Researcher: A histidine on one of the target's strands sits against the antibody's light chain, where its ring can both pack and hydrogen-bond. The target is a DUF1918 domain-containing protein from Actinomycetota, possibly just one domain of it.

Target sequence: MRATVGDQILVHGDTVGHHDRRGEVLEVRGNEGEPPYLVRFEDGHTGLVVPGPDAIVVPAQRGS

Starting antibody Fv: VH: QVQLVQSGAEVKKPGASVKLSCKASGYNFLVGDIHWVRQAPGQSLEWLGWILTRSGKTQYSQKFQDRVTITRDTSARTSYMELSSLRSGDTAVYFCARPNEEIVSGGFEYWGKGTLVTVSS VL: DIQMTQSPDSLAVSLGERATINCKSSQSLYDEWQNKQLLAWYQQKPGQPPKVLIYWASNRASGVPDRFSASGSGTDFTLTISSLQAADVAVYYCHQLASGQQTFGQGTKVEIK

Modeller: That is target His45, numbering sequentially along each chain. The structures and binding changes here all come from computation, with no measurement to confirm them.

Researcher: What happens with heavy S55T and heavy E102D?

Modeller: Predicted affinity is about the same. Both are conservative swaps at positions with no steady target contact, before or after. Heavy Leu52 loses its packing on target Leu38, apparently at little cost. The starting sequence remains the working design.

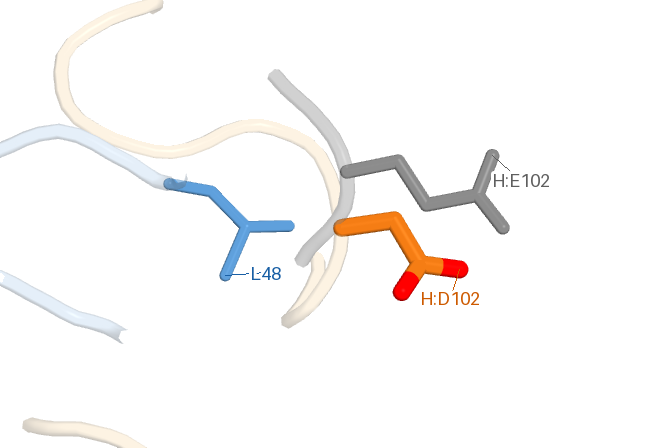
Heavy E102D is shown near target Leu48, with the old side chain gray, the new one orange and the target blue. The close-ups each come from a single predicted structure, whose polar contacts are dashed; the text counts only contacts that most of the models share.

Researcher: And heavy Q59V with light L38Y?

Modeller: This variant ranks far lower. It has no reliable docked structure, so I can only reason from the old contacts. Heavy Gln59 hydrogen-bonds to the backbone of target Gly44, which a valine side chain cannot do. Light Leu38 grazes target His45, where tyrosine may be too bulky. Either could be responsible.

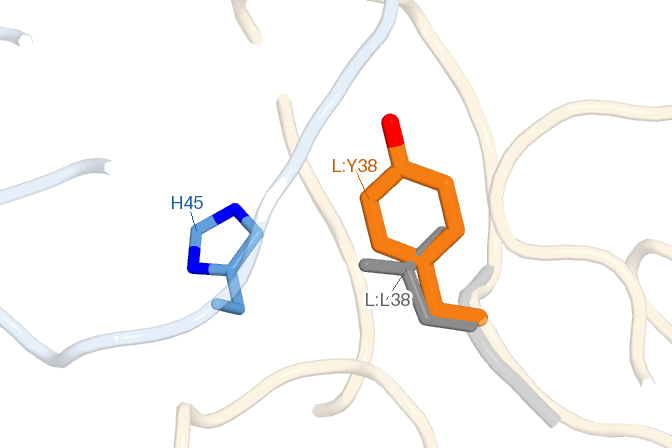
Light L38Y is shown beside target His45, with the variant laid onto the earlier design's pose.

Researcher: What about light D31S and light Q34E?

Modeller: Together they are predicted to bind much more tightly, and this becomes the working design. Light Asp31 packs against and hydrogen-bonds to target His45, whereas serine only brushes it. Light Glu34 takes over the hydrogen bond, giving up the glutamine's contacts with target Gly47 and Leu48. Light Glu32 gains packing on target Arg21, while heavy Val104 and Ser105 lose contacts around target Thr46. The acid may reach the histidine better from its new position, though the swaps' effects cannot be separated.

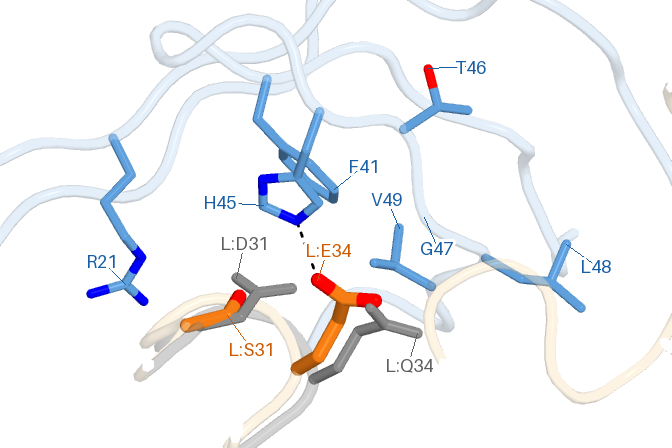
Light Q34E and D31S are shown with target Arg21, Phe41 and His45 through Val49.

Researcher: How do heavy R54F and light S99R fare?

Modeller: They come out far behind in the prediction. Heavy position 54 hardly reaches target Glu27 with either residue, but phenylalanine removes a positive charge near that acid. Light Arg99 packs on target Asp43, which serine only skims, yet forms no salt bridge. The contacts do not explain so large a drop.

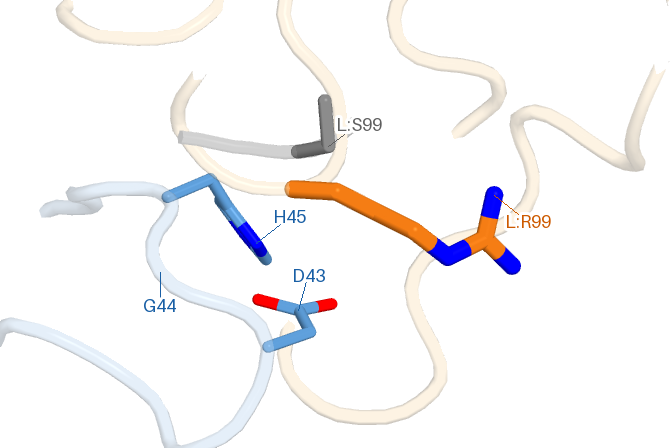
Light S99R is shown beside target Asp43, Gly44 and His45.

Researcher: Suppose we combine heavy G32I and light L38E.

Modeller: Predicted affinity is much lower, and the complex cannot be placed with confidence. Heavy Gly32 lies close to target Glu27 and Arg29, perhaps leaving no room for a branched side chain. Light Leu38 packs on target His45 in the working design, and glutamate would put a charge into that contact.

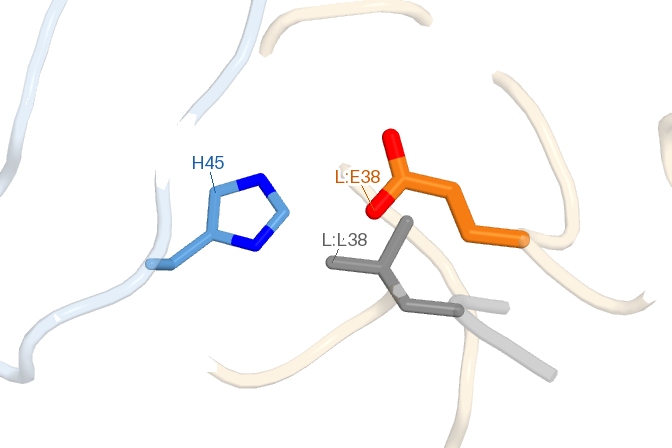
Light L38E is shown next to target His45.

Researcher: What do heavy V104I and light A98G do?

Modeller: The ranking is essentially unchanged. Isoleucine packs on target Leu38 as valine does, so this hydrophobic contact seems to tolerate an extra carbon. Light position 98 stays at the fringe of target Asp43 and His45. Neither swap is carried forward.

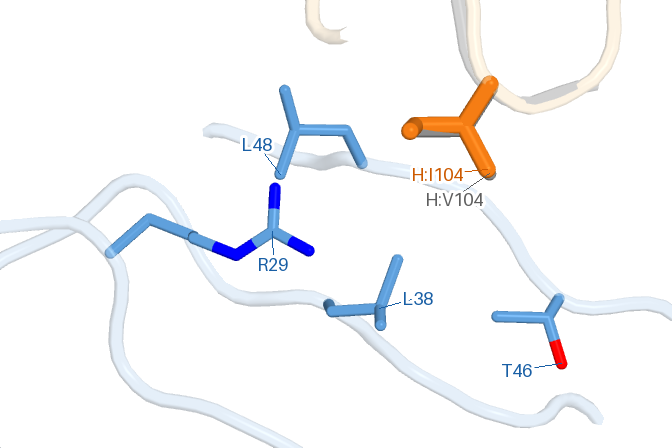
Heavy V104I is shown among target Arg29, Leu38, Thr46 and Leu48.

Researcher: And light S31Y with light E32L?

Modeller: That pair is far inferior by the score. No dependable binding geometry emerges. In the working design, light Glu32 packs on target Arg21 and forms a salt bridge with it, which leucine cannot supply. Tyrosine might also crowd target His45, which light Ser31 just touches.

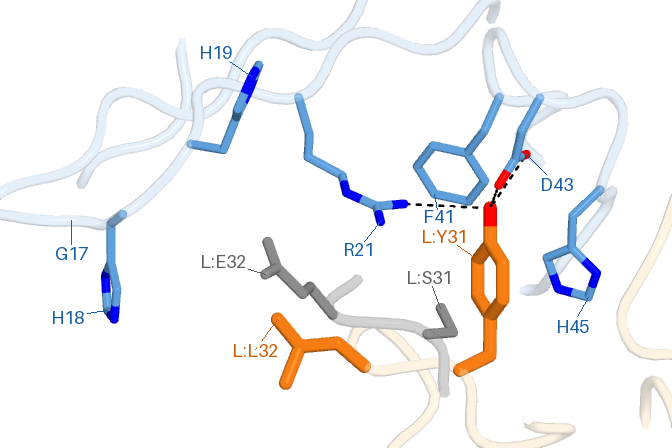
Light S31Y and E32L are shown with target residues including His18, His19, Arg21 and His45.

Researcher: What about two tyrosines, heavy S105Y and light E34Y?

Modeller: The variant is predicted to bind far more weakly. Its placement is again uncertain. It replaces light Glu34, the hydrogen-bond partner of target His45, and puts a large ring where heavy Ser105 brushes target Thr46. A lost bond or crowding could explain the result.

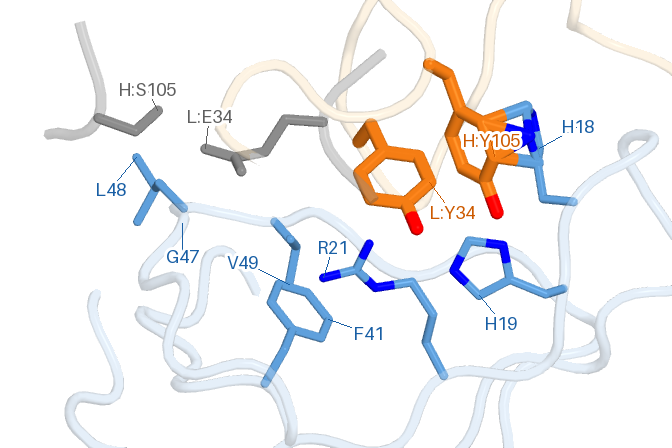
Light E34Y and heavy S105Y are shown with target residues including Arg21, Phe41, Gly47 and Leu48.

Researcher: How about heavy E101K and light G100N?

Modeller: They come out roughly level in the prediction. Heavy position 101 stays marginal to target Arg29 and Leu48 despite the charge reversal. Light Gly100 makes a backbone-to-backbone hydrogen bond with target Asp43, while asparagine packs on target Gly44 instead. Heavy Gln59 loses its bond to Gly44, and light Glu32 its packing on target Arg21. These losses are tolerated or offset, and the working design stands.

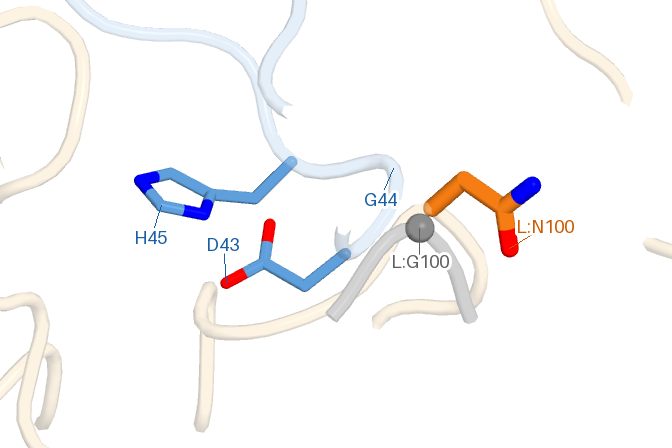
Light G100N is shown against target Asp43, Gly44 and His45.

Researcher: What happens with light W33E and light S99N?

Modeller: Predicted affinity is far lower. Light Trp33 spreads over target Ile9, Val11, Arg21, Arg22 and Phe41. Glutamate keeps Arg21 and Phe41 and adds a salt bridge to Arg21, but leaves the rest. Light position 99 remains peripheral, and contacts shift elsewhere, with light Gly100 losing its bond to target Asp43. A charge pair seems a poor substitute for the broad indole ring.

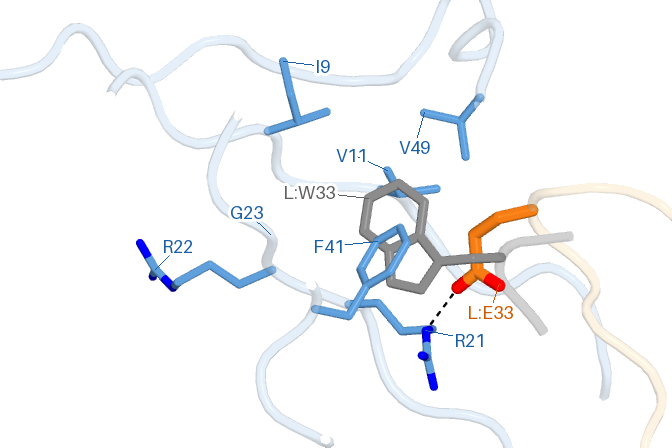
Light W33E is shown with target residues including Ile9, Val11, Arg21 and Phe41.

Researcher: And light W33V with light A98F?

Modeller: This ranks much lower too. Valine packs on target Arg21, Phe41 and Val49 but misses Ile9, Val11 and Arg22, and light Glu32 loses its salt bridge. Light Phe98 gains a backbone hydrogen bond to target His45. Both tryptophan replacements come with another swap, but together they suggest this patch needs breadth as well as hydrophobicity.

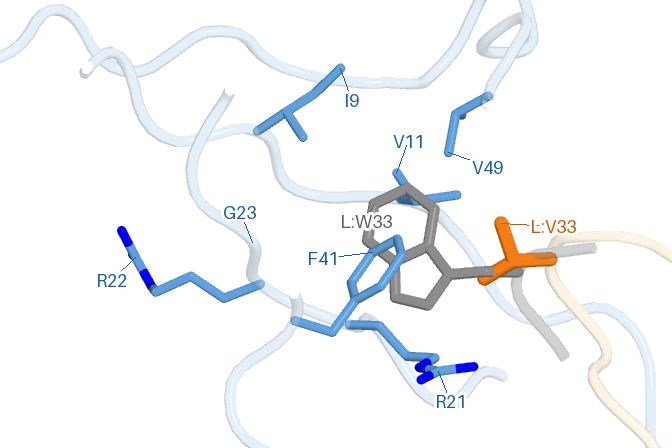
Light W33V is shown with target residues including Val11, Arg21, Phe41 and Val49.

Researcher: What about heavy E102Y and light L38V?

Modeller: This variant is superior by the score and becomes the working design. Heavy position 102 only grazes target Leu48 with either residue, and light Val38 touches target His45 less than leucine does. The gains appear at light Glu32, which packs on target His18 and hydrogen-bonds to the side chain and backbone of His19. A smaller nonpolar residue may let the light loop settle differently, though the heavy swap could matter as well.

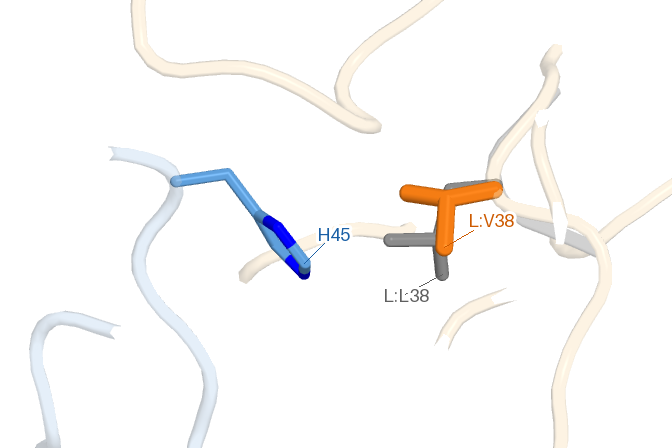
Light L38V is shown beside target His45.

Researcher: How do heavy D33L and heavy K57E compare?

Modeller: They come out ahead in the prediction, and both join the working design. Heavy Asp33 has no steady contact, whereas leucine packs on target Leu38. Heavy Lys57 rests on target Leu26, while glutamate forms a salt bridge with target Arg40, despite lying near the like charge of Glu24. Heavy Gln59 also bonds to Arg40, and the backbones of heavy Gly32 and Glu101 bond to target Glu27 and Arg29, respectively. Heavy Leu52 loses some packing. Either swap plausibly helps.

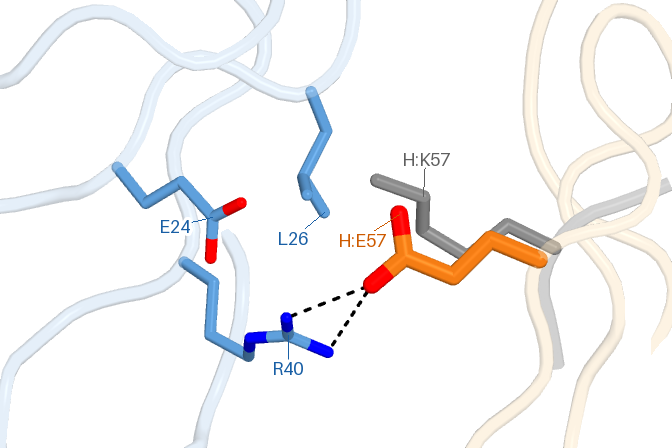
Heavy K57E is shown with target Glu24, Leu26 and Arg40.

Researcher: And heavy S105G with light G100S?

Modeller: These are predicted to bind much more weakly. Heavy position 105 loses its faint contact with target His45 and Thr46. Light Ser100 packs on target Gly44 in place of the backbone bond to Asp43. Light Ser31 gains a bond to His45, but light Ala98 loses one, and heavy Gln59 loses its bonds to target Arg40 and Gly44. Since the asparagine variant also lacks the Asp43 bond yet holds level, that loss alone is an unlikely explanation.

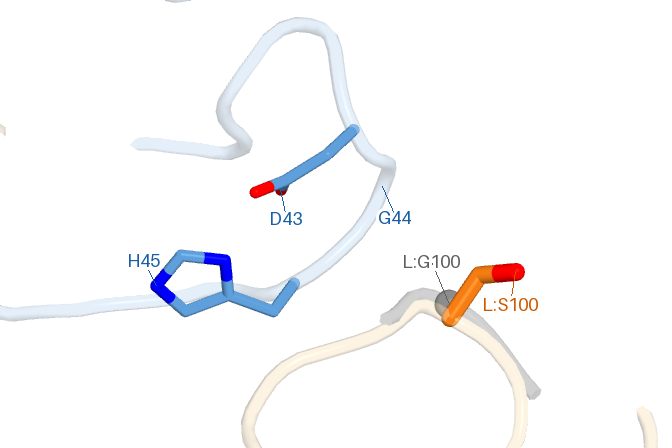
Light G100S is shown near target Asp43, Gly44 and His45.

Researcher: What about heavy W50Y and light G100Y?

Modeller: The pair ranks far lower. Heavy Trp50 packs on target Leu26 and Thr46, and tyrosine trades that for a hydrogen bond to Thr46. Light Tyr100 keeps the backbone bond to target Asp43 and adds packing on Asp43 and Gly44, but heavy Gln59 again loses its bonds to Arg40 and Gly44. Reduced hydrophobic cover or a displaced glutamine may be the cost.

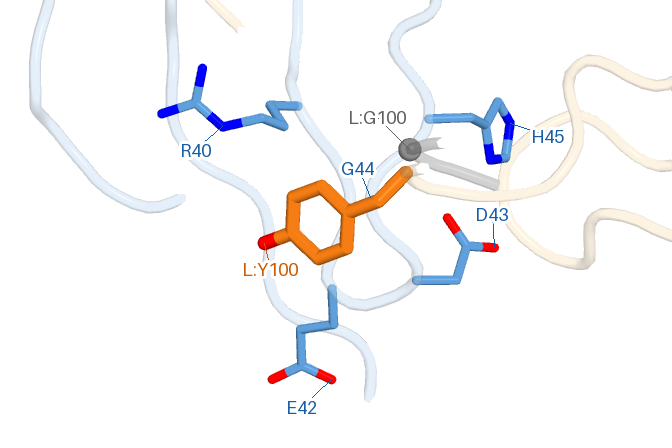
Light G100Y is shown with target Arg40 and Glu42 through His45.

Researcher: Which design is best overall?

Modeller: The one carrying light D31S, Q34E and L38V with heavy D33L, K57E and E102Y. It ranks far higher than the start, with a confidently modelled interface.

Final sequence: VH: QVQLVQSGAEVKKPGASVKLSCKASGYNFLVGLIHWVRQAPGQSLEWLGWILTRSGETQYSQKFQDRVTITRDTSARTSYMELSSLRSGDTAVYFCARPNEYIVSGGFEYWGKGTLVTVSS VL: DIQMTQSPDSLAVSLGERATINCKSSQSLYSEWENKQVLAWYQQKPGQPPKVLIYWASNRASGVPDRFSASGSGTDFTLTISSLQAADVAVYYCHQLASGQQTFGQGTKVEIK

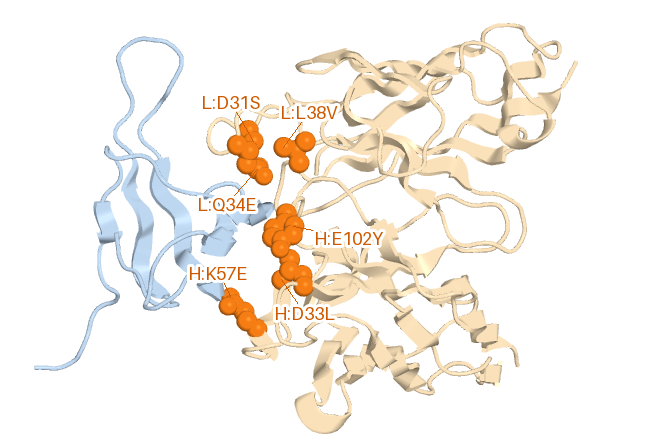
The whole final complex is shown with the target pale blue, the binder pale orange and the side chains that differ from the start as orange spheres.

Researcher: So what does this target want from a binder?

Modeller: The predictions favor broad aromatic packing flanked by well-placed acids, though paired swaps leave individual credit uncertain. Light Trp33 covers the target patch around Val11 and Phe41, and heavy Trp50 covers Leu26 and Thr46. Aliphatic residues at heavy 33 and 104 suit target Leu38. Glutamates at light 32, light 34 and heavy 57 meet target Arg21, His45 and Arg40, respectively, with heavy Gln59 bonding to Arg40 and Gly44.

The predictions also favor compact residues at light 31 and 38 and heavy 32 and 105, with glycine a sound choice at light 100. They argue against shrinking either tryptophan, removing the light-chain glutamates, or putting bulk or charge at light 38.